Biochemist: The target is a bacterial transcriptional regulator.

Target sequence: MLSIDETQKLWQPLATKLVIPRDEASYQYLVDWLDRLIDEVGEDEAHPLASLMDILGVLIEQYESDRVPELQD

Starting minibinder: SMLKKLRALVIKTKLRMAIIELKRIKKKPLPPEEKKEEAEEVKEEVEELLEGGKWKEKLKSDNDEEINEAIEEIEELIKLIDKIIEEIKNQ

Folding the sequences together gives this model.
Amino acid sequence: MLSIDETQKLWQPLATKLVIPRDEASYQYLVDWLDRLIDEVGEDEAHPLASLMDILGVLIEQYESDRVPELQD
Amino acid sequence: SMLKKLRALVIKTKLRMAIIELKRIKKKPLPPEEKKEEAEEVKEEVEELLEGGKWKEKLKSDNDEEINEAIEEIEELIKLIDKIIEEIKNQ
Repeated sequence: MLSIDETQKLWQPLATKLVIPRDEASYQYLVDWLDRLIDEVGEDEAHPLASLMDILGVLIEQYESDRVPELQD
Repeated sequence: SMLKKLRALVIKTKLRMAIIELKRIKKKPLPPEEKKEEAEEVKEEVEELLEGGKWKEKLKSDNDEEINEAIEEIEELIKLIDKIIEEIKNQ
């Protein structure tokens, strides 16, 4: 198990980018990031970044569930 | 596959963003020709995303019900986009 100090060191460079989206801008950032990762990974399901892509997908789906009412009308 | 599910998610998300933008264009206090120009830009972005019909070939799966449902949803979103663009052109 990582120590708290190790966790902070590994998390810090991602902390401002891998965020729970709170507005349309942060949501669009995550979607564009996922889109670029899909282009890089292609069909390689064993790619090291595949787990990051899963996390981004979860965050995007959660925001859409909560915040896109115009598609409901 | 997981990659196909993520491809479908990105496509659906970008189509939903296009729909929101088209609804905003429709409500703008602009001359109809300016609205048509803005809607055409959105249409071009959507066409680029869909790559003619290649989006569907990249997703196609005979034995994944979740992917097949996503394909149907994408097709419904495309129909809605076309409808809103026609409404803007007919203002």

Structural biologist: All the structures and binding outcomes here are computational predictions, and none has been measured.

Biochemist: The first mutant changes binder leucine 9 to isoleucine and lysine 14 to proline. What happens?

Structural biologist: The pair is expected to reduce affinity, so the starting design remains the current lead. Both positions lie in helix 1, where Leu9 rests against target Gly57, Ile60 and Glu61, and Lys14 meets target Val31 and forms a salt bridge with Asp35. The mutant cannot be placed reliably on the target. Proline may disrupt the helix, though the edits are not tested separately.

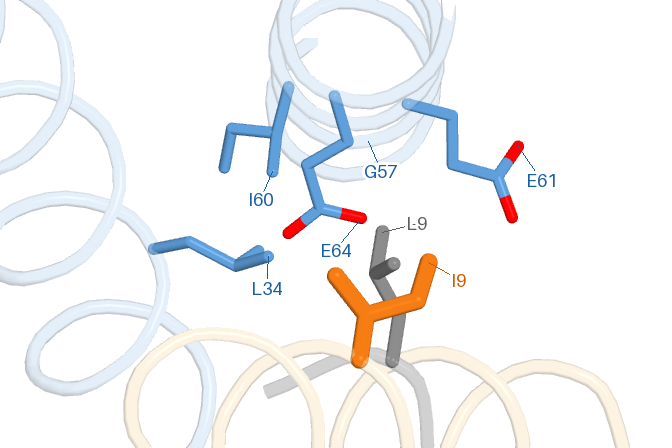
Leucine 9 to isoleucine near target Gly57, Ile60 and Glu61, with the old side chain gray, the new one orange and target residues blue. Each close-up shows one of several predicted models, with close polar atoms joined by dashes; a bond that most other predictions lack is treated as absent in the text.

Biochemist: What about isoleucine 19 to tyrosine?

Structural biologist: It is predicted to be harmless, but brings no gain and is not kept. Either side chain lies against target Leu71 from farther along helix 1, and the ring finds no new partner.

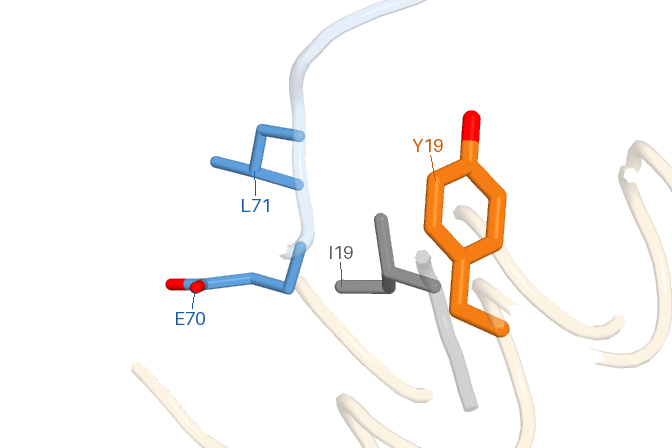
Isoleucine 19 to tyrosine beside target Glu70 and Leu71.

Biochemist: And threonine 13 to serine with arginine 24 to histidine?

Structural biologist: Together they are expected to enhance affinity greatly, and this becomes the current lead. Ser13, a methyl group smaller than threonine, keeps the contact with target Val31 and the hydrogen bond to Glu64, but no longer touches Tyr27. His24 gives up a salt bridge to target Glu24 and has no stable partner, while binder Leu6 gains target Ile38. The helix may settle better, but this mutant cannot tell us which edit matters.

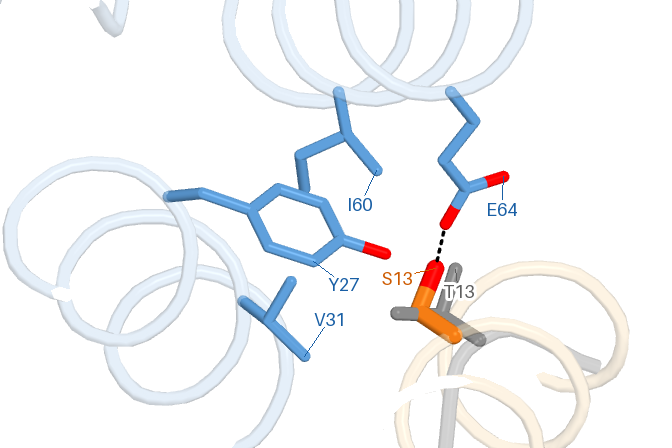
Threonine 13 to serine among target Tyr27, Val31 and Glu64.

Biochemist: How does arginine 7 to lysine fare with leucine 80 to lysine?

Structural biologist: Predicted affinity is about the same, so neither is kept. Lys7 touches target Ile38 as arginine does, and preserves the charge. In helix 4, Leu80 has no lasting target contact, and Lys80 only grazes target Leu71, Gln72 and Asp73. Binder Lys14 loses a salt bridge to target Asp32 at no evident net cost.

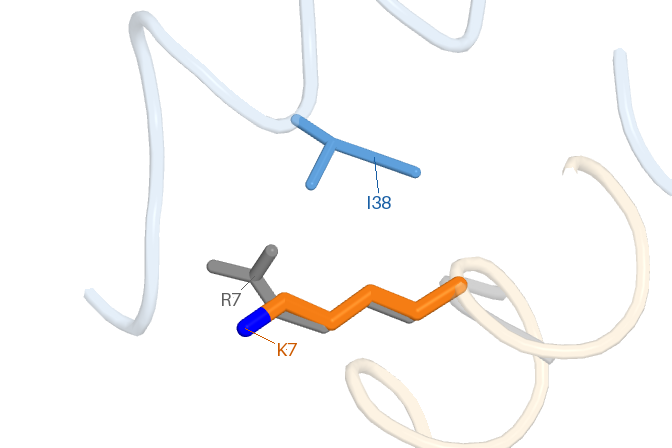
Arginine 7 to lysine beside target Ile38.

Biochemist: Suppose we change leucine 3 to tyrosine, leucine 6 to tyrosine and arginine 16 to asparagine.

Structural biologist: That combination is predicted to be helpful, and all three edits enter the current lead. Tyr3 covers the same target residues as leucine: Ile38, Gly42 and Glu43. Tyr6 stays on the target's hydrophobic patch of Leu34, Ile38 and Met53, and adds a hydrogen bond to Asp54. Asn16 trades a salt bridge with target Glu64 for a hydrogen bond and touches Leu71. Elsewhere, binder Met2 gains target Glu45 and Met53, and binder Arg7 pairs with target Asp35, although the bridge from binder Lys14 to target Asp32 goes. The rings may cover this surface more fully, but no single edit can take the credit.

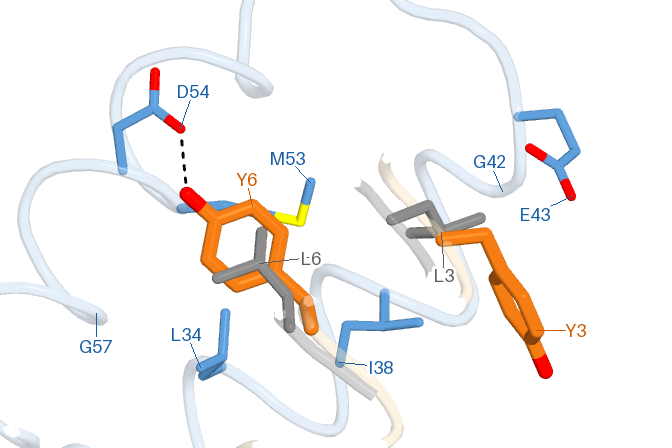
Leucine 6 to tyrosine and leucine 3 to tyrosine near target Leu34, Ile38, Glu43, Met53 and Asp54.

Biochemist: What does lysine 14 to isoleucine do?

Structural biologist: It is expected to reduce affinity and is dropped. Lysine lies along target Val31 and pairs its charged tip with Asp35, whereas isoleucine merely brushes Val31. This acidic stretch of the target seems to suit a long, positive side chain.

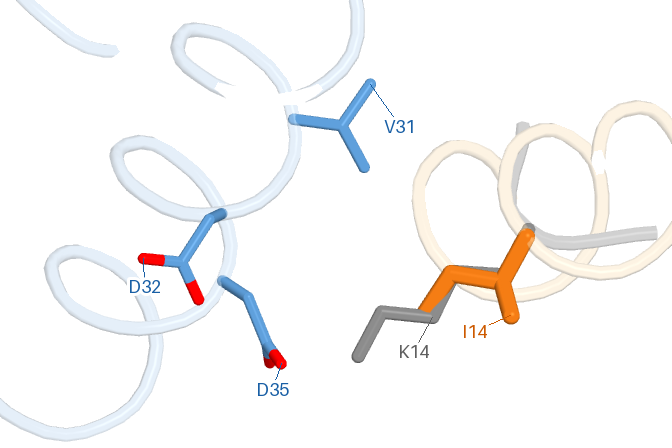
Lysine 14 to isoleucine opposite target Val31, Asp32 and Asp35.

Biochemist: And tyrosine 3 to leucine with serine 13 to threonine?

Structural biologist: Restoring these starting residues is predicted to be very harmful, so the current lead stands. Leu3 keeps tyrosine's partners, and Thr13 keeps serine's while adding target Tyr27. The losses appear elsewhere: binder Met2 leaves target Glu45 and Met53, and binder Arg7 loses target Asp35. One or both edits may shift how the helix sits.

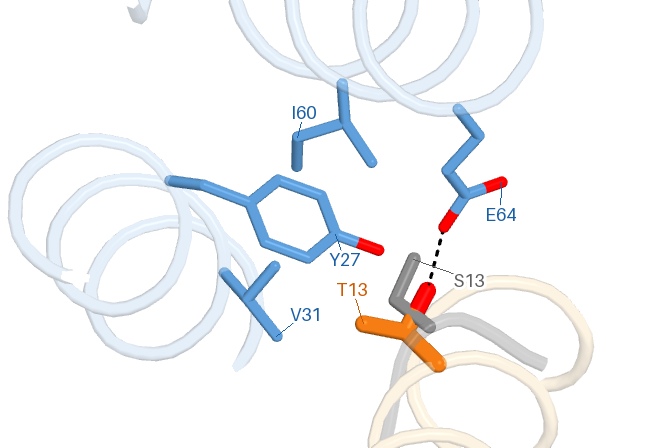
Serine 13 to threonine near target Tyr27, Val31 and Glu64.

Biochemist: What comes of isoleucine 20 to methionine and lysine 23 to tyrosine?

Structural biologist: Little change in affinity is expected, and neither is carried forward. Position 20 moves from target Val68 to Tyr27 and Leu71, and position 23 from target Glu70 to Leu71, which binder Asn16 stops touching. This end of helix 1 appears to exchange contacts without net benefit.

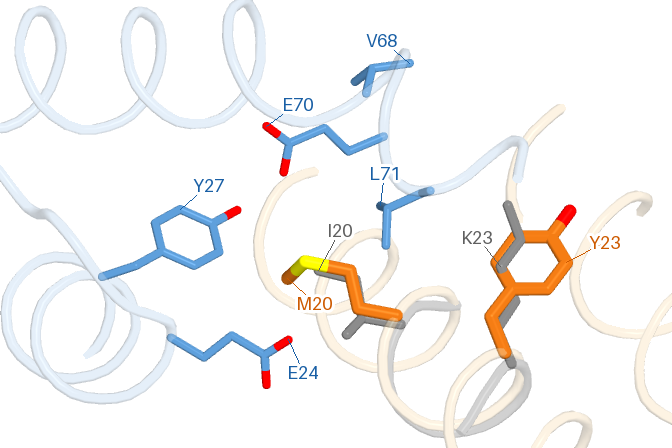
Isoleucine 20 to methionine and lysine 23 to tyrosine near target Tyr27, Val68, Glu70 and Leu71.

Biochemist: How about methionine 2 to lysine with arginine 7 to methionine?

Structural biologist: The pair is predicted to be neutral, leaving the current lead in place. Met2 nestles against target Glu43, Asp44, Glu45 and Met53, while Lys2 instead forms a salt bridge with target Asp54. Met7 loses arginine's bridges to target Asp35 and Asp39 and hardly reaches Ile38. The new bridge might compensate, but the contacts do not really explain why so much loss is tolerated.

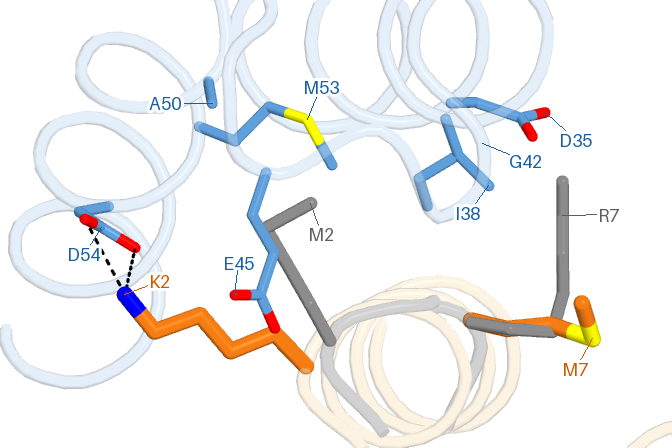
Methionine 2 to lysine and arginine 7 to methionine near target Asp35, Ile38, Met53 and Asp54.

Biochemist: And leucine 9 to isoleucine with serine 13 to phenylalanine?

Structural biologist: These are expected to reduce affinity sharply and are discarded. Leu9 touches target Leu34, Gly57 and Glu61, of which Ile9 retains only Glu61. Phe13 spreads over target Tyr27, Gln28 and Val31 but has no hydroxyl for Glu64. Binder Lys23 gains target Asp73, yet binder Met2 and Arg7 lose contacts, perhaps because the ring displaces the helix.

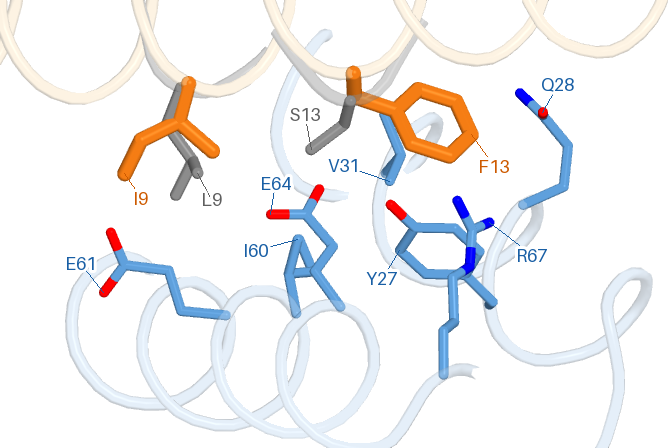
Serine 13 to phenylalanine and leucine 9 to isoleucine near target Tyr27, Gln28, Val31, Glu61 and Glu64.

Biochemist: What is the prediction for asparagine 16 to lysine?

Structural biologist: It is expected to enhance affinity, and it joins the current lead. Lysine keeps the contact with target Leu71, lies along Glu64, and replaces the hydrogen bond to that glutamate with a salt bridge. A flexible chain with a positive tip plausibly suits the carboxylate better than a short, neutral amide.

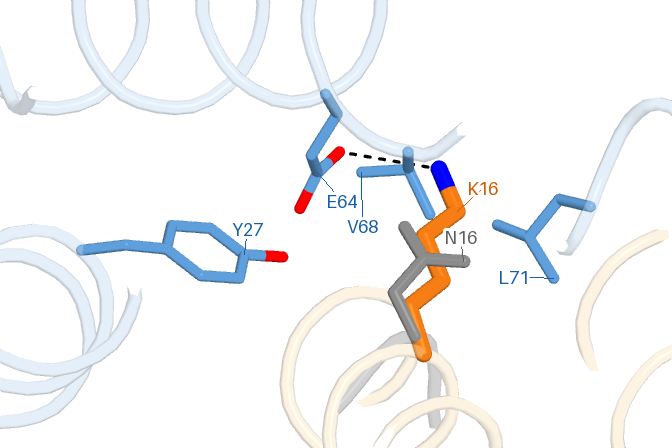
Asparagine 16 to lysine beside target Glu64 and Leu71.

Biochemist: What about serine 13 to threonine on its own?

Structural biologist: It is predicted to be very harmful, so serine stays. Threonine retains target Val31 and the hydrogen bond to Glu64, and adds Tyr27, but binder Met2 loses its hold on target Glu43 and Asp44. I infer that the extra methyl fits poorly and shifts the start of the helix. That also suggests serine contributes to the earlier predicted gain alongside binder His24.

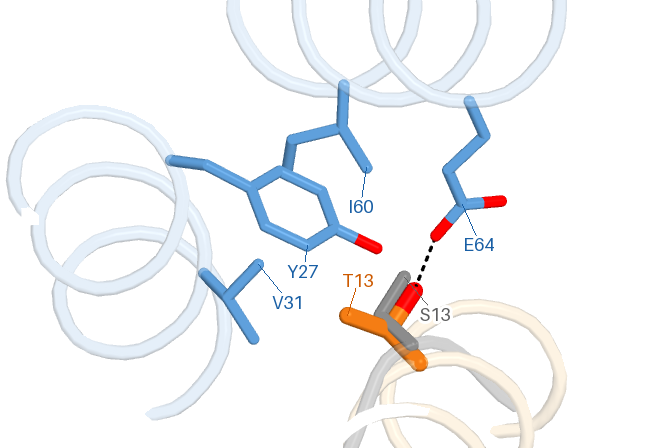
Serine 13 to threonine among target Tyr27, Val31, Ile60 and Glu64.

Biochemist: And methionine 2 to arginine with arginine 7 to tryptophan?

Structural biologist: This mutant is expected to reduce affinity and is set aside. Arg2 pairs with target Asp54 but gives up methionine's packing and its backbone hydrogen bond to target Glu43. Trp7 forfeits the bridges to target Asp35 and Asp39 and only skims Ile38. Binder Ser1 and Tyr3 also lose hydrogen bonds to target Glu43, which may be why this pair costs more than the earlier one at these positions.

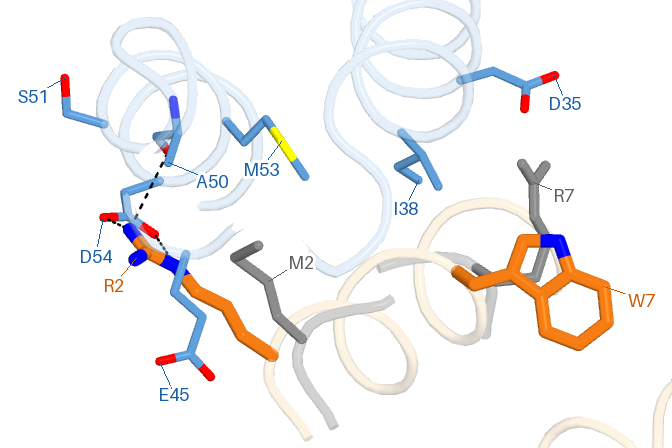
Methionine 2 to arginine and arginine 7 to tryptophan near target Asp35, Ile38, Met53 and Asp54.

Biochemist: Take tyrosine 6 to alanine, arginine 7 to lysine and serine 13 to leucine. What follows?

Structural biologist: The three are predicted to be strongly harmful, and none is kept. Of tyrosine's target partners, Ala6 retains only Ile38. Lys7 preserves arginine's contacts, while Leu13 touches target Val31, Ile60 and Glu64 without the hydrogen bond. Binder Met2, Leu9 and Val10 lose some packing, although binder Tyr3, Lys14 and Ile20 gain contacts. The likely causes are too little bulk at position 6 and too much at 13, but they cannot be separated here.

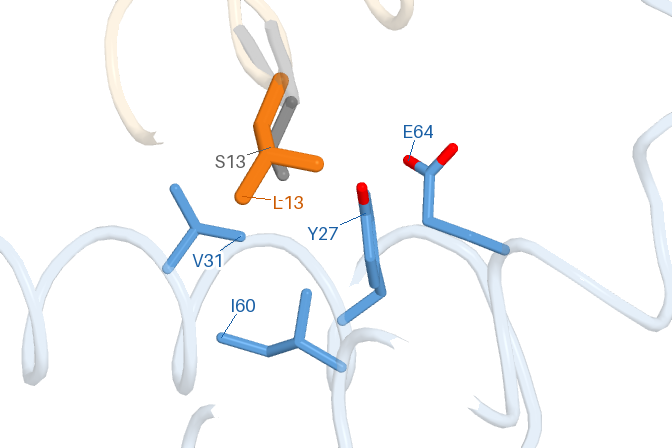
Serine 13 to leucine near target Val31, Ile60 and Glu64.

Biochemist: How does serine 13 to tyrosine do with lysine 14 to arginine?

Structural biologist: A large reduction in affinity is expected, so the current lead is unchanged. Tyr13 lies on target Tyr27, Gln28 and Val31 and loses the hydrogen bond to Glu64. Arg14 keeps target Val31 and Asp35 and adds a salt bridge to Asp32. Binder Leu9 parts from target Glu61, and binder Met17 from target Val31, which again fits crowding at position 13.

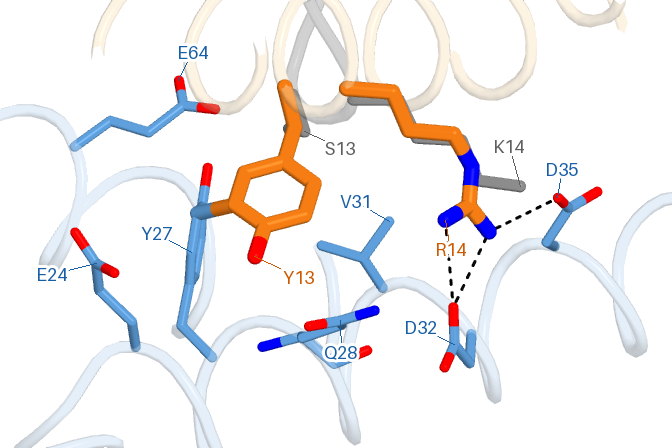
Serine 13 to tyrosine and lysine 14 to arginine near target Tyr27, Val31, Asp32, Asp35 and Glu64.

Biochemist: And tyrosine 6 to phenylalanine with lysine 14 to arginine?

Structural biologist: This pair is predicted to be helpful and becomes the current lead. Phe6 still covers target Leu34, Ile38 and Met53, and now touches Asp54 without a hydrogen bond, so the hydroxyl looks dispensable. Arg14 stays on target Val31, and its broad guanidinium group bridges both Asp32 and Asp35, where lysine reaches only Asp35. Binder Leu80 also meets target Leu71. Either edit, or both, could supply the gain.

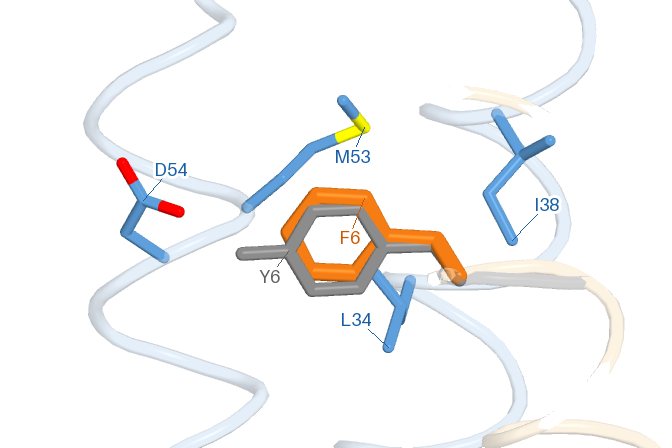
Tyrosine 6 to phenylalanine against target Leu34, Ile38, Met53 and Asp54.

Biochemist: Which design is best overall?

Structural biologist: That last mutant, whose predicted affinity is far above that of the start. It carries leucine 3 to tyrosine, leucine 6 to phenylalanine, threonine 13 to serine, lysine 14 to arginine, arginine 16 to lysine and arginine 24 to histidine. Its interface is modelled with confidence, and there binder His24 forms a hydrogen bond with target Glu24.

Final sequence: SMYKKFRALVIKSRLKMAIIELKHIKKKPLPPEEKKEEAEEVKEEVEELLEGGKWKEKLKSDNDEEINEAIEEIEELIKLIDKIIEEIKNQ

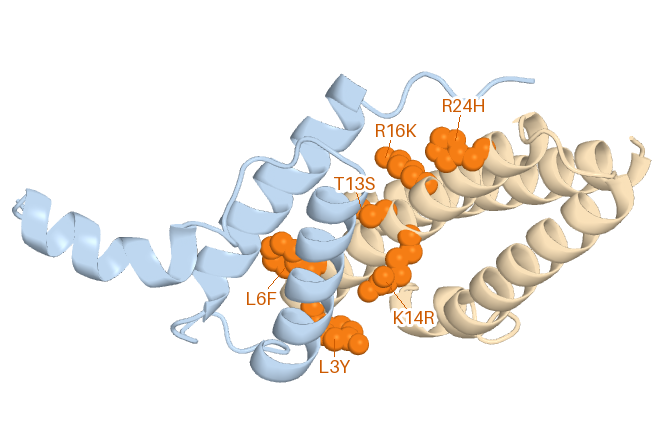
The whole final complex, with the target pale blue, the binder pale orange and side chains that differ from the start as orange spheres.

Biochemist: So what does this target want from a binder?

Structural biologist: The predictions favor one helix that combines hydrophobic packing with positive side chains facing the target's acidic residues. Binder Phe6 and Val10 cover the patch around target Leu34 and Ile38, Leu9 meets target Ile60 and Glu61, and Met17 lies on target Tyr27, Gln28 and Val31. Binder Met2 and Tyr3 hold the target loop around Glu43. Long, positive side chains suit position 14, facing target Asp32 and Asp35, and position 16, facing target Glu64. Binder Arg7 bridges target Asp35 and Asp39, though the need for its charge is less certain.

The clearest preference is for a small serine at position 13, hydrogen bonded to target Glu64. Every mutant that enlarges it is predicted to be much worse, even threonine alone. The predictions also argue against isoleucine at 14 and, from combined edits only, against proline at 14, alanine at 6, isoleucine at 9, and arginine at 2 with tryptophan at 7. The edits tried at binder positions 19, 20, 23 and 80 make little predicted difference.